# Shaping a minibinder against a YmaF family protein

The target is a YmaF family protein from Bacillota, and the sequence used here may be just one domain of it. The site consists mostly of beta strands and neighbouring loops, where aromatic and aliphatic side chains lie alongside arginines.

Target sequence: MQKKRLAGKKRTGSSRQRHVHEFQGSTRLAEEGADRHNHRFAGVTGQAIRSGNSHVHEINLENTDFLDHFHNLKKIRTGPAIPVGNGKHVHFVTGRTTLNDGHTHQFRFATLIESPLT

The binder is a 92-residue miniprotein that meets this site mainly through its own strands.

Starting binder sequence: DRRRLREFLRRLAYRVMRERAAGYDPEDGSQAVLQAVVRFRFRGRTYDAWIIMVVLFDGSRARLLAAMVNVFRNGREIEQFIFAYEEFRRLN

Backbone model:
């Protein structure tokens, strides 16, 4: 038997884009010589934010992976929705990490499709 | 011109996807984001492409659903192209 909400919904319609996206990626390399490195990261976006004829998401990630330092992704906005068939979409993301340990890293990635199901 | 470069990069992205997806289980039914930086030549000049690929592994095939390609020359980004699934549908 499926569970349904029959009453008690609030603010439906005012937050039309009730979905988020899983993401994972790696930064570009930074620093020189023996200090040259990158970082891995994974997370989930915030809710959809209306933007023109489309929407974007905001990403806030407290830390990348690390050995001795890490970076944040802070208030990163995705690009618009890019159709991937079957009514699903993804977002491309470009940006820089926070400045930590004297440097930043560039990154470029895409989210996975919107989740969860149903 | 930019149109010819775009068409070249569309095909390049698909070829790179095929190469990078070879290590994946195509019966997974999952979606993945792959990336590559590749060097290419176009009209006598050498560039680097940073390619972000959204891939669906479906049955015995990997399908390229979308790609973002950023083009670099001498370490400087000079162009970005975004391809949606309709641009790969016939190749998939």
């Amino acid at each position: 038997m499926q569970k349904k909400r029959l009453a008690g919904k609030k603010r439906t319609g005012s937050s039309r884009q009730r979905h988020v996206h899983e993401f994972q990626g790696s930064t570009r390399l930074a620093e020189e010589g023996a200090d040259r490195h990158n970082h891995r990261f994974a997370g989930v976006t915030g809710q959809a934010i209306r933007s023109g004829n489309s929407h974007v998401h905001e990403i806030n990630l407290e830390n990348t992976d690390f050995l001795d330092h890490f970076h944040n992704l802070k208030k990163i906005r995705t690009g618009p929705a890019i159709p991937v068939g079957n009514g699903k979409h993804v977002h491309f993301v470009t940006g820089r990490t926070t400045l930590n340990d004297g440097h930043t890293h560039q990154f470029r990635f895409a989210t996975l499709i919107e989740s969860p199901l149903t | 011109d930019r149109r010819r470069l775009r068409e070249f990069l569309r095909r390049l992205a698909y070829r790179v996807m095929r190469e990078r997806a070879a290590g994946y289980d195509p019966e997974d039914g999952s979606q993945a984001v792959l990336q590559a930086v590749v060097r290419f030549r176009f009209r006598g000049r050498t560039y680097d492409a940073w390619i972000i690929m959204v891939v669906l592994f479906d049955g015995s095939r990997a399908r390229l659903l979308a790609a973002m390609v950023n083009v670099f020359r001498n370490g400087r980004e000079i162009e970005q192209f975004i391809f949606a699934y309709e641009e790969f549908r016939r190749l998939n």

All structures and binding outcomes here are computed predictions, and none has been measured in the lab. Each design makes substitutions in the incumbent, the best binder so far, and is compared with it. Substitutions always refer to the binder, and they carry forward only when a design becomes the new incumbent.

## The loops and the contacts with target Arg108

The first design makes E27R, reversing the charge of a loop glutamate that has no lasting contact with the target. Predicted affinity is about the same, so the starting sequence remains the incumbent. The arginine finds no regular partner either, which probably explains why the charge matters so little.

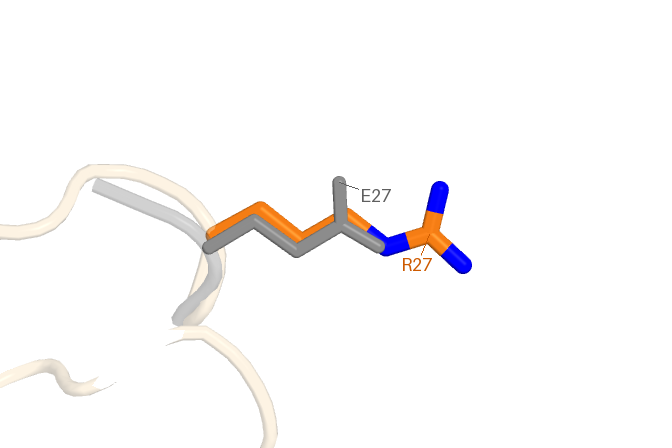
E27R, with the old side chain in gray and the new in orange; target residues, blue in these close-ups, are too distant to be drawn here. The close-ups each come from a single predicted structure, whose polar contacts are dashed; the discussion ignores those that don't recur across predictions.

Next comes E77K+A84F. Binder Glu77, on strand 4, forms a salt bridge with target Arg108, while binder Ala84, in a loop, grazes target Ile82 and Pro83. Predicted affinity falls, and the binder's placement becomes uncertain. Lysine would put a positive charge beside the arginine, and phenylalanine might crowd its neighbours, but the two effects cannot be separated.

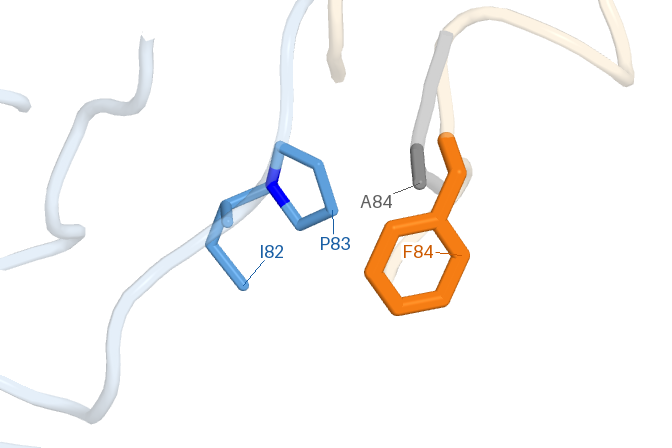
A84F beside target Ile82 and Pro83.

I52Q changes a strand 2 residue in the middle of the interface, where isoleucine rests against target Phe92, Arg108 and Phe109. Predicted affinity falls here too. There is no reliable arrangement to inspect, though a polar amide is plausibly a poor replacement for hydrocarbon among these residues.

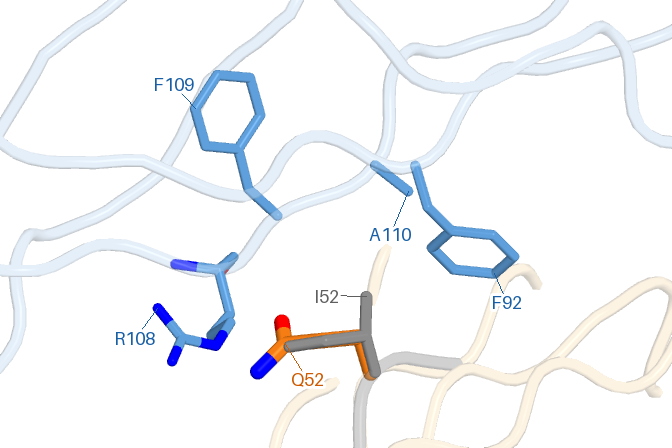
I52Q with target Phe92, Arg108, Phe109 and Ala110.

## Strand 3 and target Phe92

A66P+A67I replaces neighbouring alanines on strand 3. Binder Ala66 sits against target Phe92, and binder Ala67 only skims it. Predicted affinity falls sharply, leaving no trustworthy picture of the complex. Proline is a natural suspect because it lacks the backbone NH that strands use to pair, although the larger isoleucine may contribute.

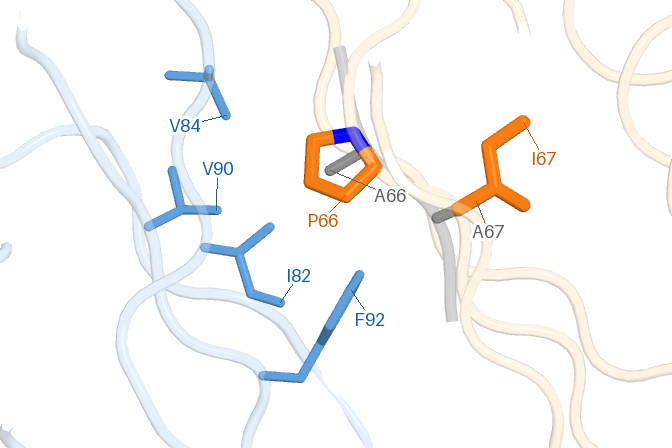
A66P+A67I near target Ile82, Val84, Val90 and Phe92.

On the same strand, L65V+M68F alters a leucine touching target Val84 and a methionine lying against target Phe92 and Arg108. The result is a fall in predicted affinity. Valine still reaches Val84, and the new phenylalanine meets Phe92 but lacks the contact with Arg108. A flexible methionine may span that space better than a rigid ring, though the shorter valine could also cost something.

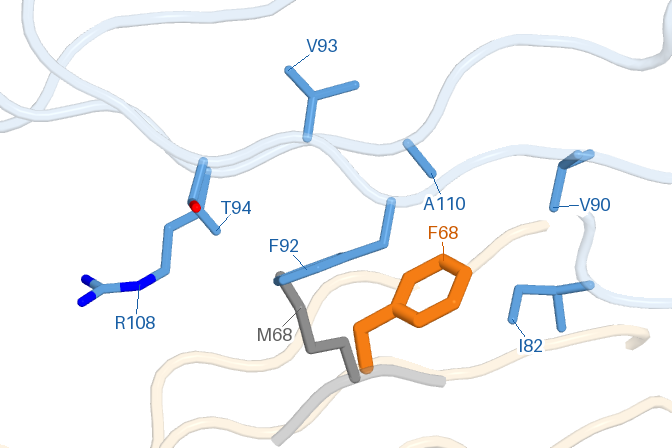
M68F among target Ile82, Val90, Phe92, Val93, Thr94, Arg108 and Ala110.

## Along the target strand from Gln106 to Ala110

W50K+Q80R introduces positive charges on strands 2 and 4. Binder Trp50 lies against target Arg28, Phe107 and Arg108, whereas binder Gln80 has only glancing contact with target Thr94 and Arg108. Predicted affinity falls, and the new contacts cannot be assigned with confidence. Loss of the broad indole ring and repulsion from the target's arginines are both reasonable explanations.

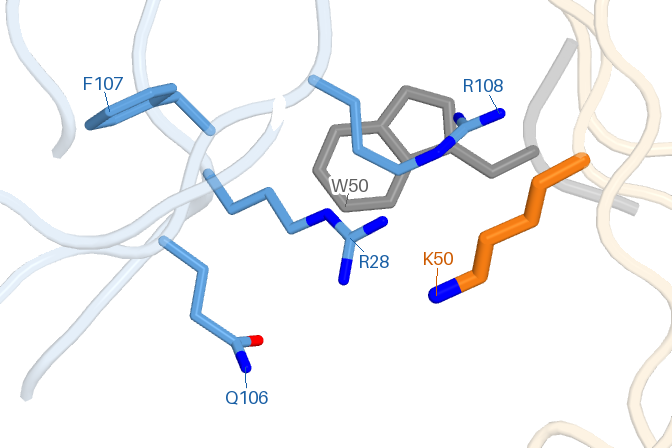
W50K with target Arg28, Gln106, Phe107 and Arg108.

W50F exchanges the same tryptophan for a smaller aromatic residue. Again predicted affinity falls, with the binding geometry left unclear. An aromatic ring alone is apparently not enough. Tryptophan's larger, electron-rich face may be better at covering this patch and lying against arginine side chains.

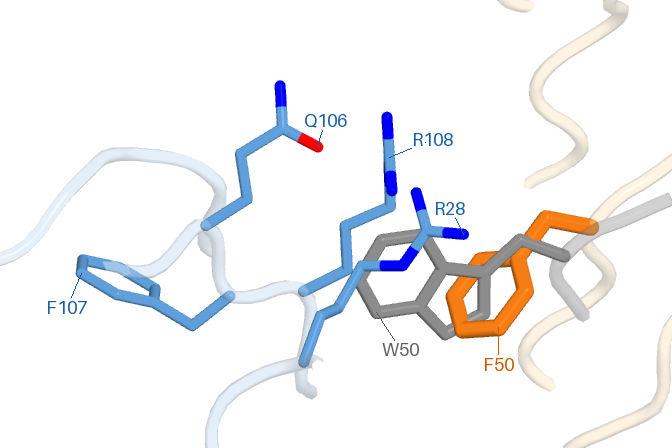
W50F with target Arg28, Gln106, Phe107 and Arg108.

V33A+A66M shortens the strand 1 valine that contacts target Ala110 and lengthens the alanine facing target Phe92. Predicted affinity falls steeply, and no dependable placement emerges. The first substitution could leave a gap and the second could overfill a tight space, so neither can take the blame alone.

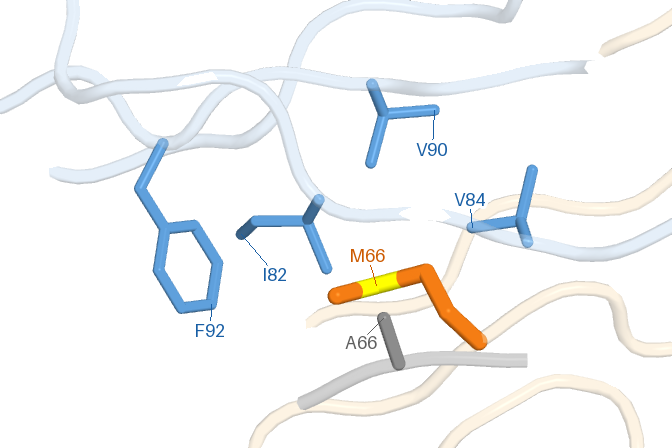
A66M near target Ile82, Val84, Val90 and Phe92.

With E77S, the only change is to the glutamate that pairs with target Arg108. Predicted affinity falls. The short, neutral serine only brushes the arginine, and the salt bridge is gone. This suggests that the charge pair is useful, in keeping with the earlier design that had lysine here.

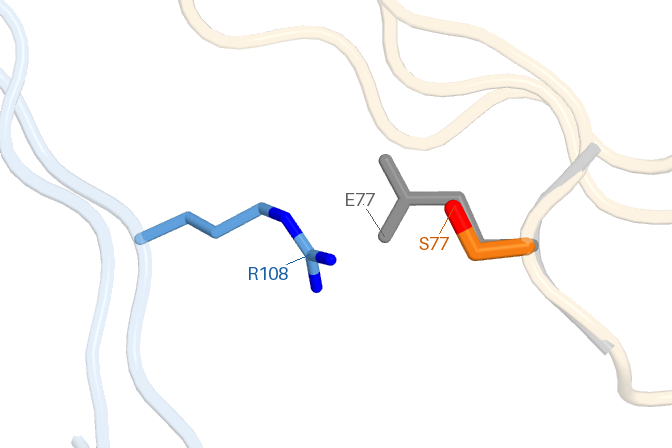
E77S beside target Arg108.

W50K now appears alone, replacing the ring that contacts target Arg28, Phe107 and Arg108. Predicted affinity falls, and the complex is poorly defined, so this substitution is costly even without Q80R. Since neutral phenylalanine also loses ground, repulsion is unlikely to be the whole story at this position. The common factor is the missing indole.

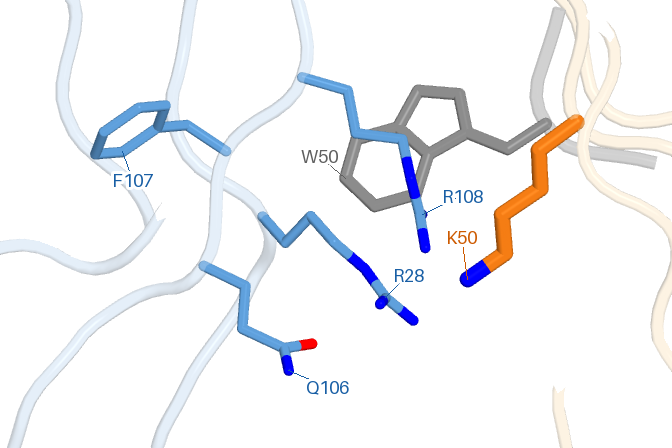
The W50K substitution amid target Arg28, Gln106, Phe107 and Arg108.

## Between target Phe92 and Arg108

I52Y puts tyrosine in place of the isoleucine nestled against target Phe92, Arg108 and Phe109. The fall in predicted affinity is large. The binder cannot be positioned reliably, but a long, rigid ring with a hydroxyl tip may simply not fit where a compact branched side chain does.

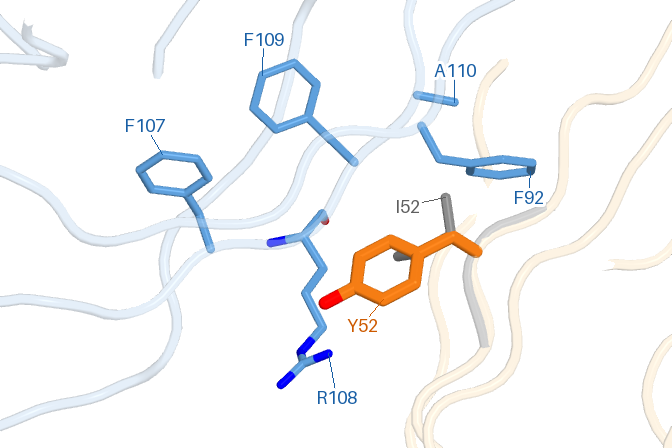
I52Y laid onto the incumbent's pose, with target Phe92, Phe107, Arg108, Phe109 and Ala110.

I52D swaps that isoleucine, with the same neighbours, for a short acid. Predicted affinity falls, and the structure is too uncertain to show whether aspartate pairs with target Arg108. Taken together, glutamine, tyrosine and aspartate suggest that this position needs both nonpolar character and moderate size.

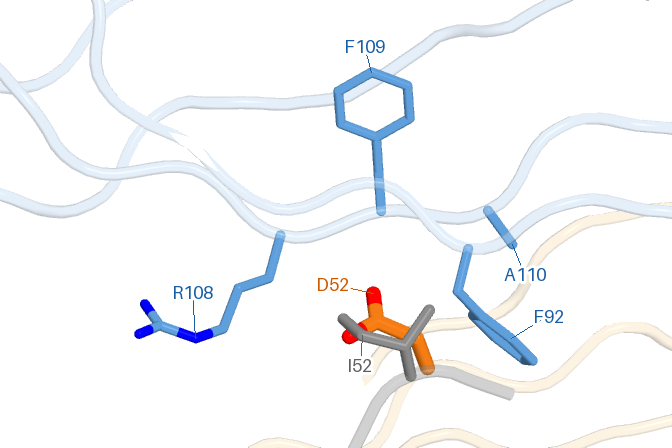
I52D with target Phe92, Arg108, Phe109 and Ala110.

A67N+N70Y returns to strand 3, where binder Ala67 lightly touches target Phe92 and binder Asn70 leans on and hydrogen bonds to target Arg108. This design sees predicted affinity fall, without a clear bound arrangement. Tyrosine may be too bulky beside the arginine, or the new asparagine, a residue with a low preference for strands, may unsettle the sheet.

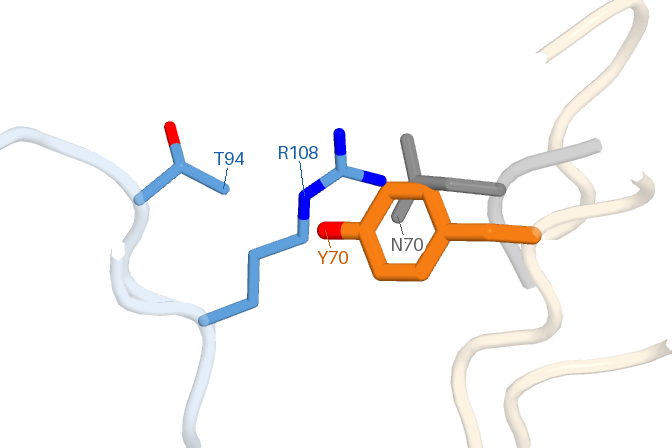
N70Y beside target Thr94 and Arg108.

A67N+M68L combines the same alanine substitution with a change to the methionine spanning target Phe92 and Arg108. Predicted affinity falls a long way, and the contacts are unresolved. Leucine branches and has less reach than methionine, which may matter here. However, both designs that alter position 68 carry another substitution, so the case for methionine is only suggestive.

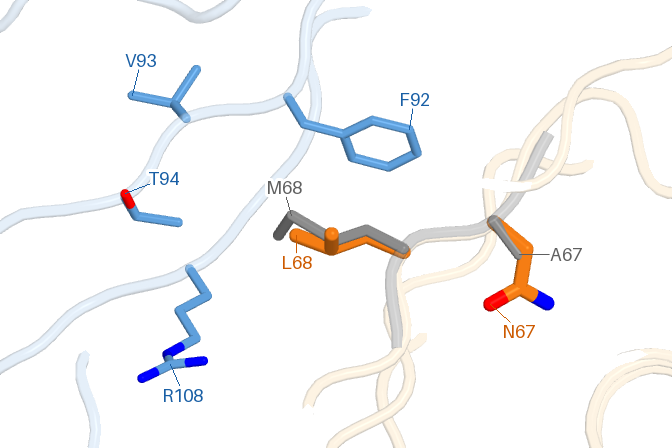
A67N+M68L with target Phe92, Val93, Thr94 and Arg108.

A66G removes the methyl group that binder Ala66 presents to target Phe92. Predicted affinity holds roughly level, and the starting sequence stays the incumbent. Glycine keeps only a faint contact with the ring, so the methyl seems to add little. Alongside the paired designs containing proline or methionine here, this hints that the position mainly needs to stay small.

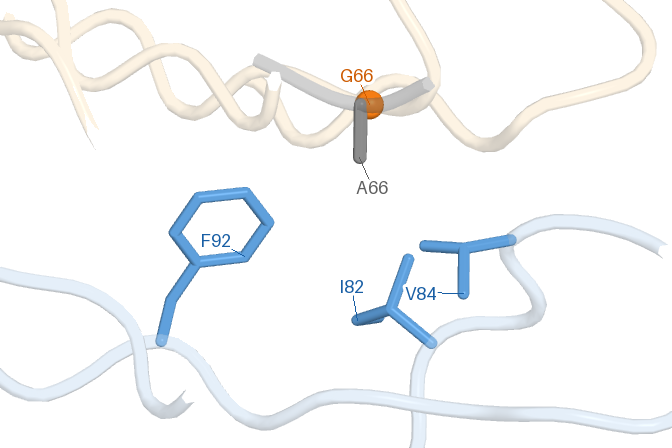
A66G near target Ile82, Val84 and Phe92.

## Strand 1 and the rim of the interface

Q31E turns an amide into an acid on strand 1. Binder Gln31 rests against Ile113 in a target loop and hydrogen bonds to its backbone. Predicted affinity rises, making this design the incumbent. Glutamate keeps both interactions and also contacts target Leu112. A closer fit along the loop may explain the gain, and the negative charge may suit a target rich in basic residues.

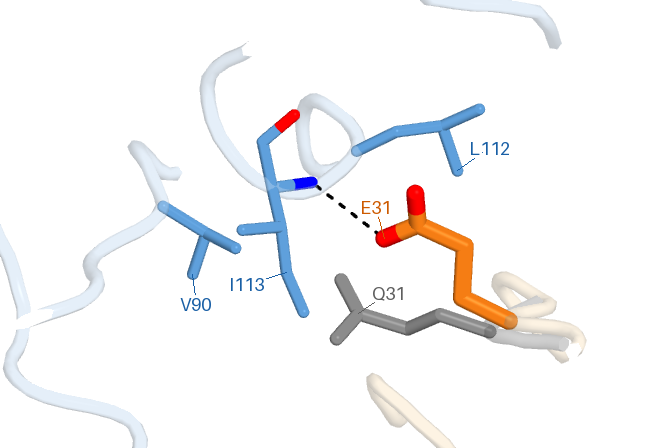
Q31E with target Val90, Leu112 and Ile113.

On top of Q31E comes V37I+R63I. Binder Val37, on strand 1, just reaches target Arg28, and binder Arg63, on strand 3, has no persistent target contact. Predicted affinity rises again, and both substitutions are kept. Binder Ile37 now settles against Arg28, while binder Ile63 still has no regular partner. The extra carbon at position 37 offers the simplest explanation, but an indirect effect from position 63 remains possible.

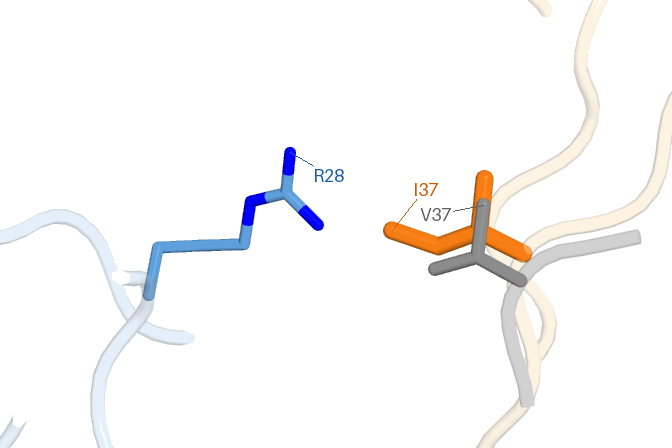
V37I beside target Arg28.

D58E+F83Y is then added to that incumbent. Binder Asp58, on strand 2, makes no sustained contact with the target, and binder Phe83, on strand 4, grazes target Ile82. Predicted affinity rises, and the pair is carried forward. Neither new residue engages the target more than its predecessor did. Elsewhere, binder Trp50 gains contact with target Gln106, and binder Asn70 loses its hydrogen bond to target Arg108. These shifts do not clearly explain the gain.

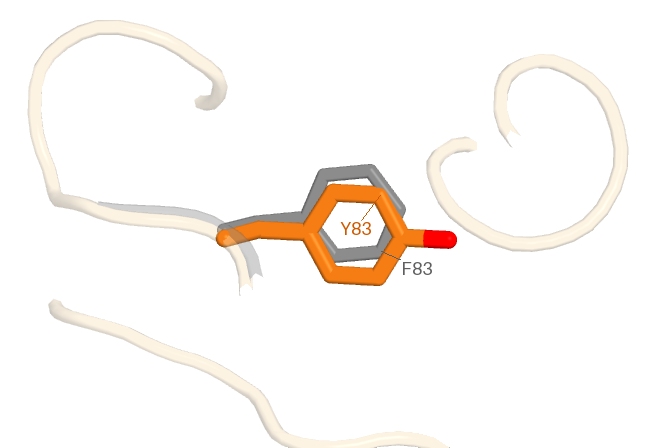
F83Y, with no target residue near enough to be drawn.

## The whole interface

The best design overall is Q31E+V37I+D58E+R63I+F83Y. Its predicted affinity is far above that of the starting binder, and its interface is modelled with confidence.

Final binder sequence: DRRRLREFLRRLAYRVMRERAAGYDPEDGSEAVLQAIVRFRFRGRTYDAWIIMVVLFEGSRAILLAAMVNVFRNGREIEQFIYAYEEFRRLN

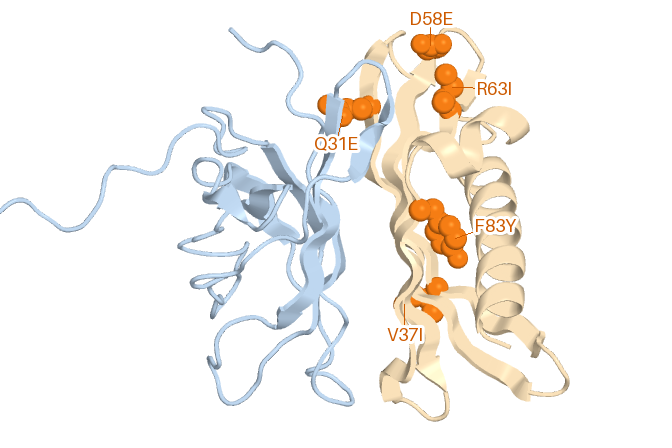
The final complex, with the target in pale blue, the binder in pale orange and side chains that differ from the start as orange spheres.

The predictions favor a close-fitting nonpolar centre over target Phe92 and Arg108. The clearest preferences on the binder are a compact, branched hydrophobe at position 52, tryptophan's broad ring at 50, and an acid at 77 to pair with Arg108. Position 66 accepts alanine or glycine. Methionine at 68 and valine at 33 look worth keeping, though that evidence comes from paired substitutions.

Around this centre, binder Val54, Leu65 and Ile82 cover the hydrophobic patch formed by target Ile82, Val84, Val90 and Phe92. Binder Tyr85 lies over target Val84 and Gly85 and shares a backbone hydrogen bond with target Pro83. Their individual contributions are untested. At the rim, the predictions favor glutamate at binder position 31 against target Leu112 and Ile113 and, less certainly, isoleucine at 37 against target Arg28.

The predictions argue against polar or bulky residues at binder position 52, smaller replacements for Trp50, and losing the negative charge at 77. More tentatively, they also discourage proline or a long side chain at 66 and asparagine at 67.